The target was an ovomucoid-like protein from Galleriinae: MDYKVLFLLALSVTCLSADETASSTCACPKIYAPVCASNGETYNSPCEFRCHAEEINLETGATIYIIRNGRCERE

The starting binder was a nanobody: QVQLVESGGGLVQAGGSLRLSCAASGSTVSDNQVGWYRQAPGKQRELVAAILIRGRTNYADSVKGRFTISRDNAKNTVYLQMNSLKPGDTAVYYCNLFEFSDTSASEYWGQGTQVTVSS

Here is the predicted structure of the unmutated complex.
């Protein structure tokens, strides 16, 4: 049984529910509202920034923050 | 309409303390990212401290151990406690708020408050 195939199928169902207290998964709307973060990365939305910021803090202890709306490379 | 009003700046001798306040209206400090930035003459604006929605904080290396960011949700106000001030802390200090939704982030700034640290 391929773990990646099983995980993708389960993730598809989870994405349809799109919410809440899921332990380490982020359900973010598919929208493009980019923000530039202090780690130099552009995130496609504030939701995606918040999700990745939590992962970074768990893995490294670092806290990243939004430095401005839009992409890190100016429009 | 979101407004941020800074206060608490002034002239202080090196080694002294000040507490800056940022009173927000039209948005909440508990649900958003709020930060303090500073800009000295001829320099780029730099982050001093930020407090995030879950209360996690980030500090510039130059102020760690001396400055503390905090918030009072009942007063909708964010504070910057500045201790052991140095002449190099002289700058205009700006309050900044990012208001988040799933679909946007809006950026707001106060007008700034001057902090001058004399030798």
């Amino acid at each position: 049984m391929d773990y990646k195939v099983l995980f993708l199928l389960a993730l598809s169902v989870t994405c349809l529910s799109a919410d809440e207290t899921a332990s380490s998964t982020c359900a973010c709307p598919k929208i493009y509202a980019p923000v530039c973060a202090s780690n130099g990365e552009t995130y496609n939305s504030p939701c995606e920034f918040r999700c990745h910021a939590e992962e970074i803090n768990l893995e490294t202890g670092a806290t990243i923050y939004i430095i401005r709306n839009g992409r890190c490379e100016r429009e | 309409q979101v407004q941020l009003v800074e206060s608490g700046g002034g002239l202080v001798q090196a080694g002294g303390s000040l507490r800056l306040s940022c009173a927000a209206s039209g948005s909440t400090v508990s649900d958003n990212q709020v930060g303090w930035y500073r800009q000295a003459p001829g320099k780029q604006r730099e982050l001093v401290a930020a407090i995030l929605i879950r209360g996690r904080t980030n500090y510039a290396d130059s102020v760690k151990g001396r400055f503390t960011i905090s918030r009072d949700n009942a007063k909708n106000t964010v504070y910057l406690q500045m201790n052991s001030l140095k002449p190099g802390d002289t700058a205009v200090y700006y309050c900044n708020l990012f208001e988040f939704s799933d679909t946007s982030a809006s950026e707001y700034w106060g007008q700034g408050t001057q902090v001058t640290v004399s030798s």

Numbering runs sequentially along each chain, without an antibody scheme. All structures and binding outcomes here were predicted by computation, and none was measured.

The site combined a helical region of the target, from Pro46 to Asn57, with a loop and strand from Thr63 to Asn69. On the helical side, target Glu54 formed salt bridges with Arg54 and Arg56 of the binder's CDR2 loop. Along the other stretch, binder Leu52 and Asn58 met target Thr63, while binder Gln33, Leu47 and Asn58 lay against target Tyr65. From CDR3, Phe98 covered target Ile66, Ile67 and Arg68, Phe100 spanned target Pro46 and Ile66, and the Ala105 backbone hydrogen-bonded to target Asn69. Each step changed the incumbent, the best design so far.

Carrying Leu52Asn/Ser104Asn, the binder formed a weaker predicted interaction than the starting design. Leu52 had rested against target Thr63, whereas Ser104 in CDR3 only grazed target Ala33 and Pro46. The variant could not be placed reliably. Losing leucine's nonpolar contact was a plausible cause, but the two changes were not separated.

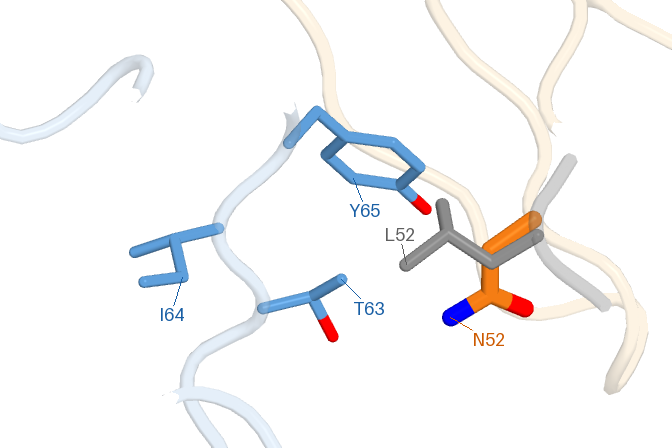
Leu52Asn near target Thr63, Ile64 and Tyr65, with the old side chain gray, the new one orange and target residues blue. The close-ups each come from a single predicted structure, whose polar contacts are dashed; the text follows the consensus of the predictions, so the two can differ.

Against the incumbent, Arg54Lys/Phe98Arg was predicted to leave a poorer binder. Lysine kept the positive charge that had paired with target Glu54, but arginine put a charge where a ring had covered target Ile66, Ile67 and Arg68. That seemed the likelier problem, although no dependable pose emerged to show it.

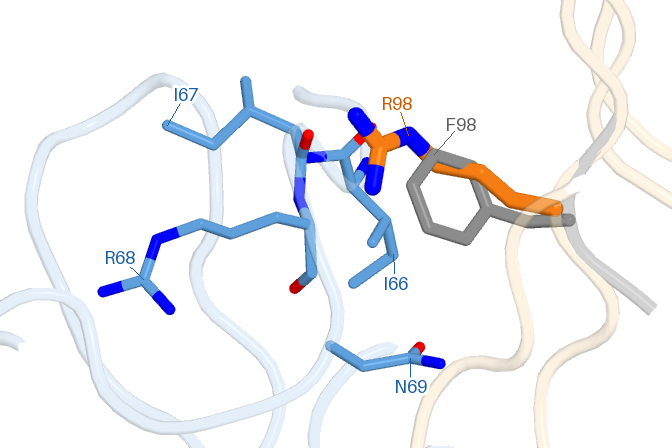
Phe98Arg laid onto the earlier design's pose, beside target Ile66 to Asn69.

As a result of Gln33Tyr, predicted affinity was lost. This CDR1 glutamine had lain against target Tyr65 and Ile66 and hydrogen-bonded to the Ile66 backbone. The new contacts were uncertain, but a bulky, rigid ring probably could not reproduce that bond.

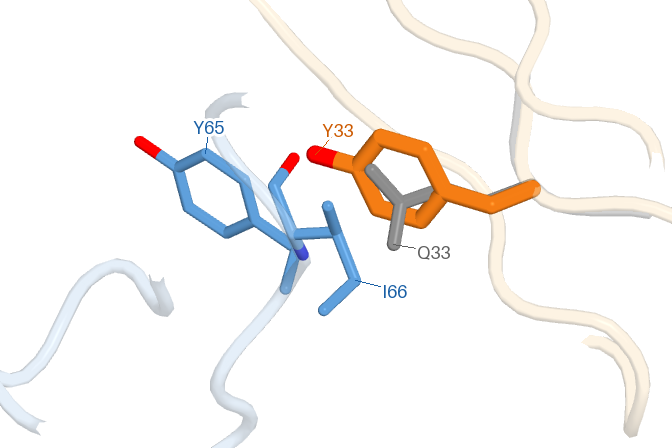
Gln33Tyr laid onto the earlier pose, beside target Tyr65 and Ile66.

Carrying Arg56Tyr, the binder was expected to bind about as well as the incumbent. The salt bridge to target Glu54 and a hydrogen bond to target Asn57 disappeared. Tyrosine instead leaned on target Asn57 and Thr63, and the backbone of binder Thr57 gained a hydrogen bond to that Thr63. The exchange apparently balanced out, and the incumbent stayed.

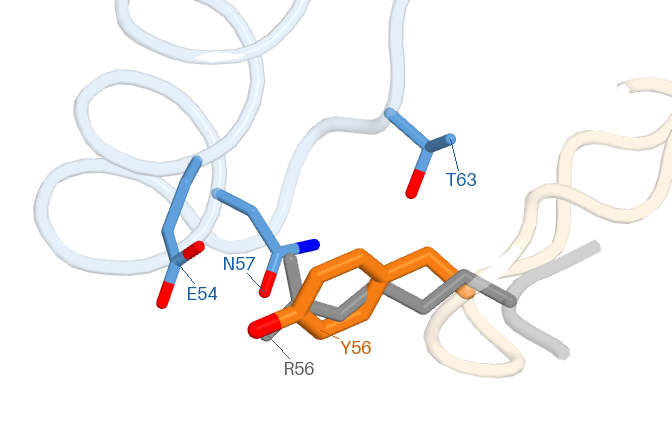
Arg56Tyr with target Glu54, Asn57 and Thr63.

The binder was changed by Phe98Leu, and modelled binding was impaired. No trustworthy pose remained. Since leucine is also hydrophobic, the result suggested that the target's Ile66 to Arg68 patch needed the breadth or flatness of the ring.

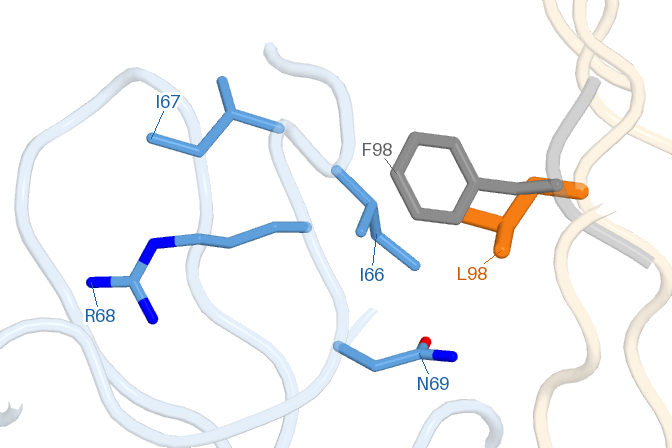
Phe98Leu with target Ile66, Ile67, Arg68 and Asn69.

With Ser104Arg, the predicted interaction roughly matched that of the incumbent. Serine had skimmed target Ala33 and Pro46, and arginine merely skimmed Pro46. The position seemed peripheral enough to accept a long, charged side chain without using it. The change was not kept.

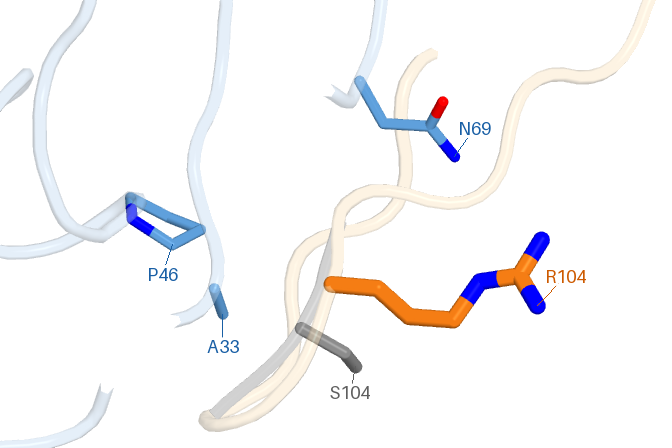
Ser104Arg with target Ala33, Pro46 and Asn69.

Gln33Tyr/Asp102Met was predicted to make a poorer binder than the incumbent. Asp102 in CDR3 had made only glancing contact with target Pro29, Ile31, Ser45 and Pro46, and the variant's placement was unclear. Gln33Tyr had already been harmful alone, and methionine did not rescue it.

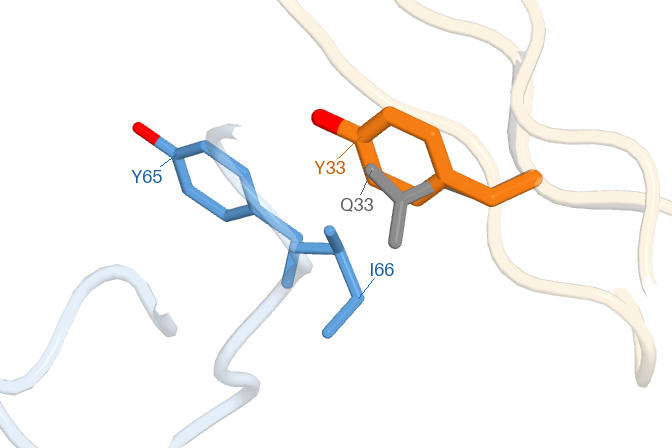
Gln33Tyr overlaid on the earlier pose, with target Tyr65 and Ile66.

As a result of Arg54Met, computed affinity was neither clearly gained nor lost, so the incumbent stood. The salt bridge to target Glu54 dwindled to a light touch, and binder Asn58 lost its packing against target Thr63. This bridge therefore appeared dispensable, perhaps because binder Arg56 could serve the same glutamate.

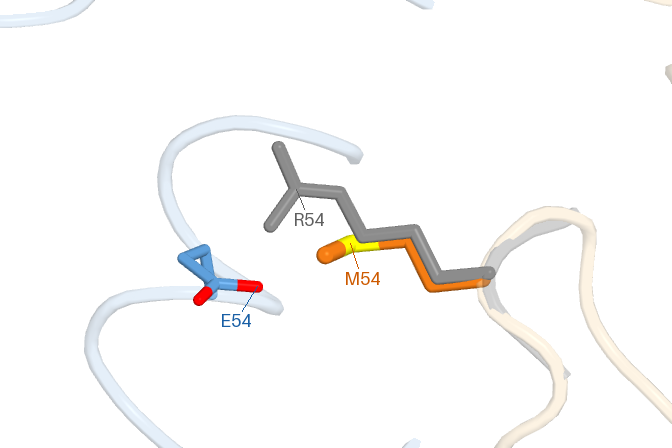
Binder Arg54Met beside target Glu54.

Carrying Leu52Tyr, the design was expected to bind more weakly than the incumbent. Leucine's contact with target Thr63 gave way to no well-defined arrangement. The space may have been too tight for an aromatic ring.

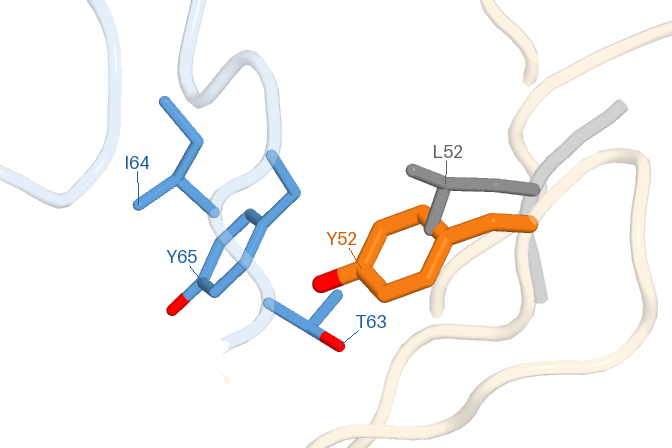
Leu52Tyr with target Thr63, Ile64 and Tyr65.

The binder was changed by Leu52Asp/Arg56Asn, and predicted binding suffered. The pair removed the leucine beside target Thr63 and the arginine that engaged target Glu54 and Asn57, leaving the pose unresolved. Burying a carboxylate is generally costly, but this step alone could not assign blame.

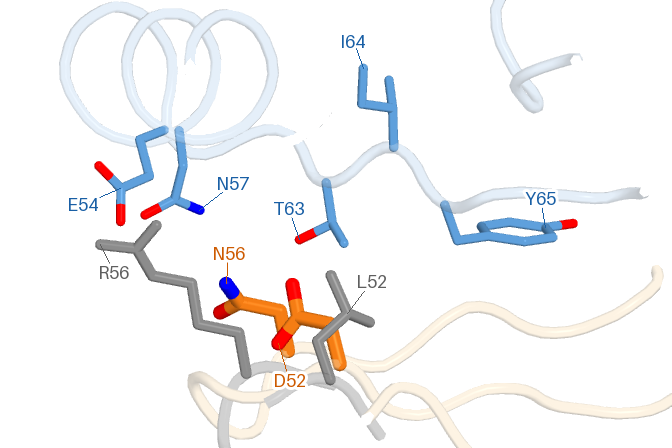
Leu52Asp/Arg56Asn with target Glu54, Asn57 and Thr63 to Tyr65.

Against the incumbent, Leu52Lys was predicted to leave a poorer binder. Lysine offered a long carbon chain for target Thr63, but one with a charged tip, and no reliable complex formed in the model. Together, the replacements tried here pointed to a need for a medium-sized, nonpolar side chain.

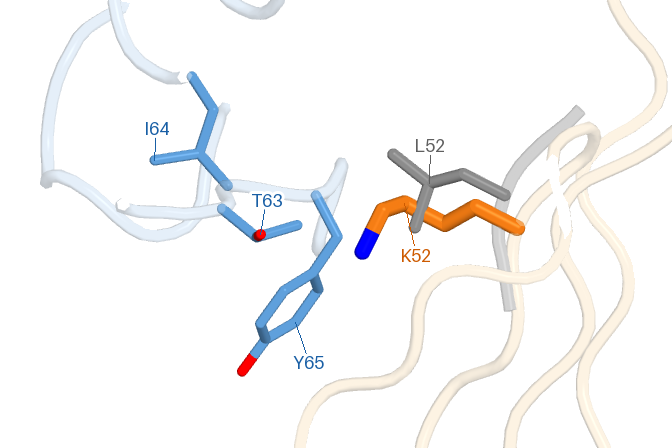
Leu52Lys with target Thr63, Ile64 and Tyr65.

Carrying Phe100Ile, the binder formed a stronger predicted interaction and became the incumbent. Isoleucine kept the contact with target Ile66 and gave up that with Pro46. Nearby, binder Asp102 settled against target Cys47, and their backbones formed a hydrogen bond. The smaller, branched side chain may have let CDR3 sit closer to the target.

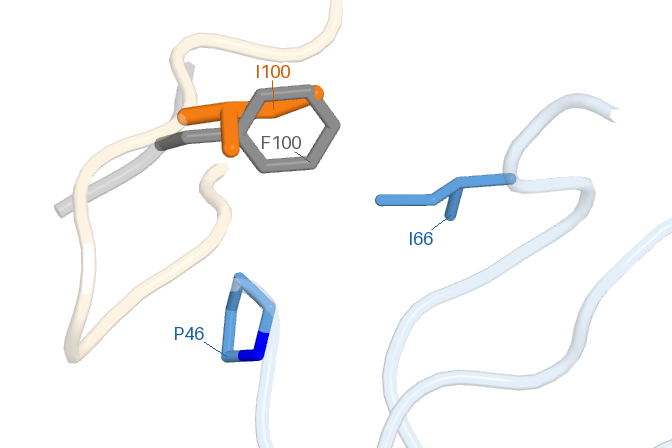
Phe100Ile with target Pro46 and Ile66.

As a result of Thr57Asn, predicted affinity fell below that of the new incumbent. Binder Thr57 had only brushed target Thr63, and asparagine made no lasting contact. However, its neighbour Asn58 lost a hydrogen bond to the target's Thr63 backbone, suggesting that threonine helped hold this part of CDR2 in shape.

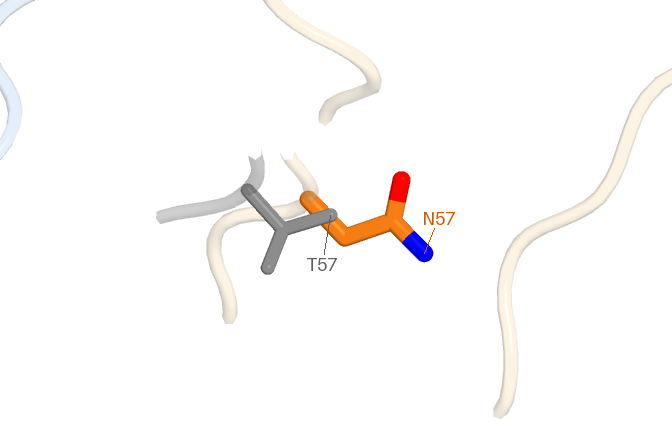
Binder Thr57Asn, with no target residue close enough to be drawn.

Carrying Arg56Asn, the binder was expected to be little different from the incumbent, which stayed. Arginine's links to target Glu54 and Asn57 were exchanged for hydrogen bonds to target Thr63, from the new asparagine and the binder's Thr57 backbone. The backbone bond between binder Asp102 and target Cys47 was also lost. This tolerance made aspartate the likelier culprit in Leu52Asp/Arg56Asn.

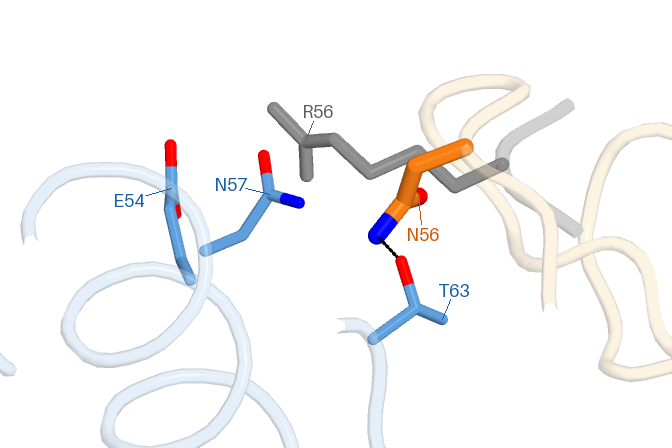
Arg56Asn with target Glu54, Asn57 and Thr63.

The binder was changed by Arg56Leu/Phe98Ser, and a severe impairment of modelled binding followed. Leucine could not replace arginine's polar bonds, and serine offered little to cover target Ile66 to Arg68, though the actual contacts were indeterminate. The earlier single changes cast more suspicion on the loss of Phe98.

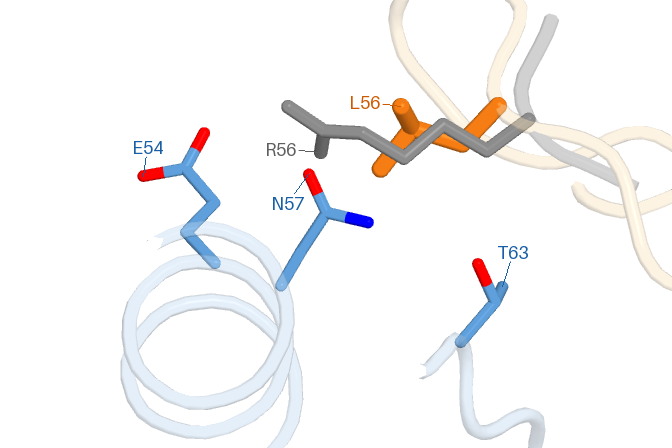
Arg56Leu with target Glu54, Asn57 and Thr63.

With Arg54Ile/Phe98Val, the predicted interaction was weaker than the incumbent's. The variant had no convincing pose. Because the bridge from binder Arg54 to target Glu54 had seemed expendable, the simpler reading was that valine was too small to replace the ring on the target's strand.

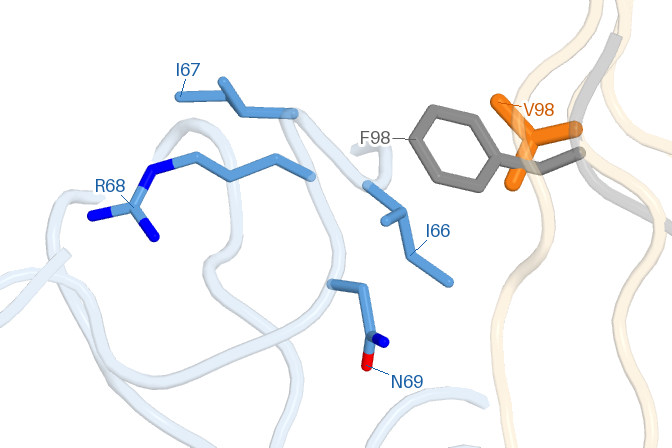
Phe98Val with target Ile66 to Asn69.

Against the incumbent, Asp102Ala/Glu107Tyr was predicted to leave a far poorer binder. Asp102 had contacted target Cys47 and formed a salt bridge with target Arg50, while Glu107 scarcely reached target Arg68 and Asn69. Removing that bridge was a reasonable explanation, but the changes came together and the new geometry was uncertain.

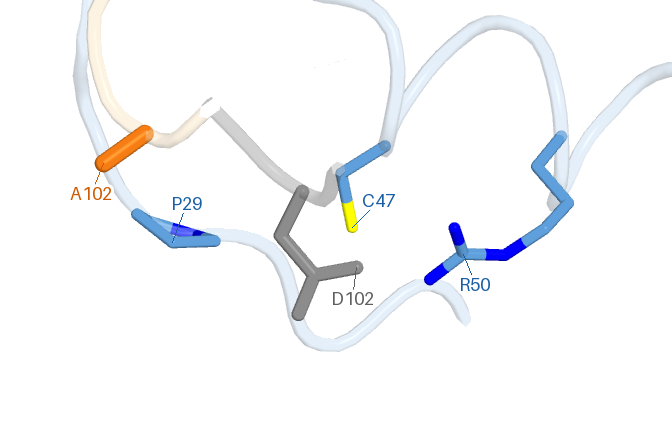
Asp102Ala laid onto the earlier pose, with target Pro29, Cys47 and Arg50.

As a result of Ile53Trp/Ser104Thr, a great deal of predicted affinity was gained, and both changes were kept. Ile53 in CDR2 had only grazed target Arg50. Tryptophan spread across target Phe49, Arg50 and Ala53 and hydrogen-bonded to Glu54, as suits a broad ring bearing an NH donor. Binder Ile100 also gained contact with target Arg50, and binder Ala105 with target Pro46. Thr104, like serine, hardly met Pro46. The contacts thus pointed toward tryptophan, although neither change was tested alone.

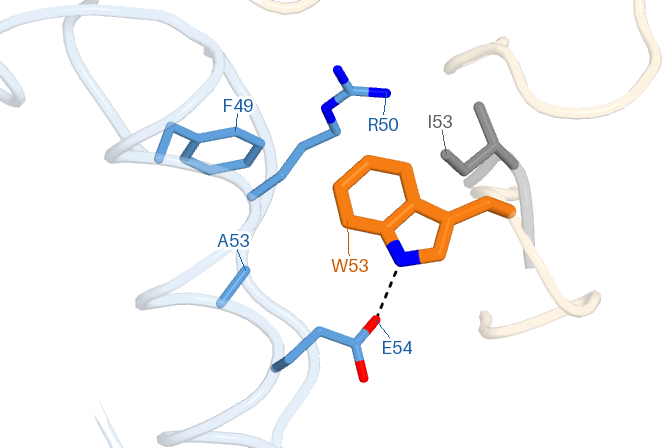
Ile53Trp with target Phe49, Arg50, Ala53 and Glu54.

Carrying Gln33Lys/Asp102Glu, the binder was expected to bind far more weakly than the incumbent. Lysine replaced the glutamine that bonded to the target's Ile66 backbone, and glutamate lengthened an acid fitted among target Pro29, Cys47 and Arg50. No credible pose resulted, and either change, or both, could have been responsible.

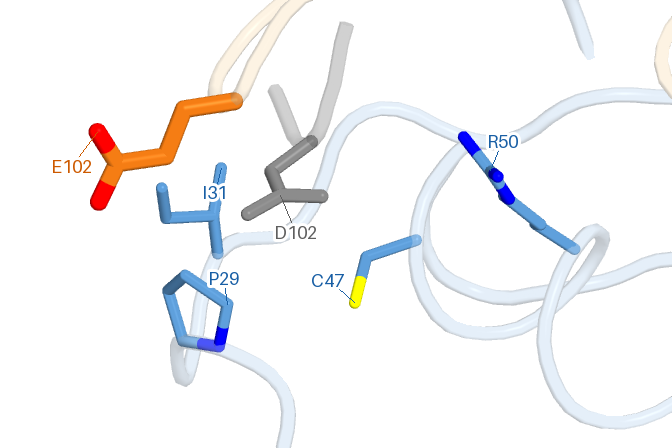
Asp102Glu with target Pro29, Ile31, Cys47 and Arg50.

The best design overall carried Ile53Trp/Phe100Ile/Ser104Thr: QVQLVESGGGLVQAGGSLRLSCAASGSTVSDNQVGWYRQAPGKQRELVAAILWRGRTNYADSVKGRFTISRDNAKNTVYLQMNSLKPGDTAVYYCNLFEISDTTASEYWGQGTQVTVSS

It was predicted to bind far better than the starting nanobody, and its interface was modelled with moderate confidence.

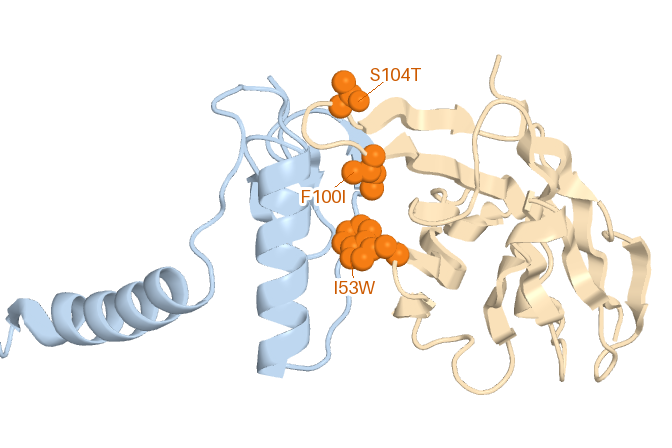
The final complex, with the target pale blue, the binder pale orange and the changed side chains as orange spheres.

The predictions favored a binder that held both parts of the site. Along the target's loop and strand, they favored an aromatic ring at binder position 98, medium-sized aliphatic side chains at 52 and 100, and the amides of Gln33 and Asn58 bonding to the target backbone, apparently supported by binder Thr57. Against the helical region, the best design placed a broad tryptophan at 53, introduced alongside Thr104, and a short acid at 102 paired with target Arg50.

Binder positions 54, 56 and 104 tolerated the single changes tried, and neither salt bridge to target Glu54 appeared individually essential. The predictions argued against shrinking or charging Phe98, putting polar, charged or aromatic residues in place of Leu52, and replacing Gln33 or Thr57. On the less direct evidence of paired changes, they also favored leaving Asp102 alone.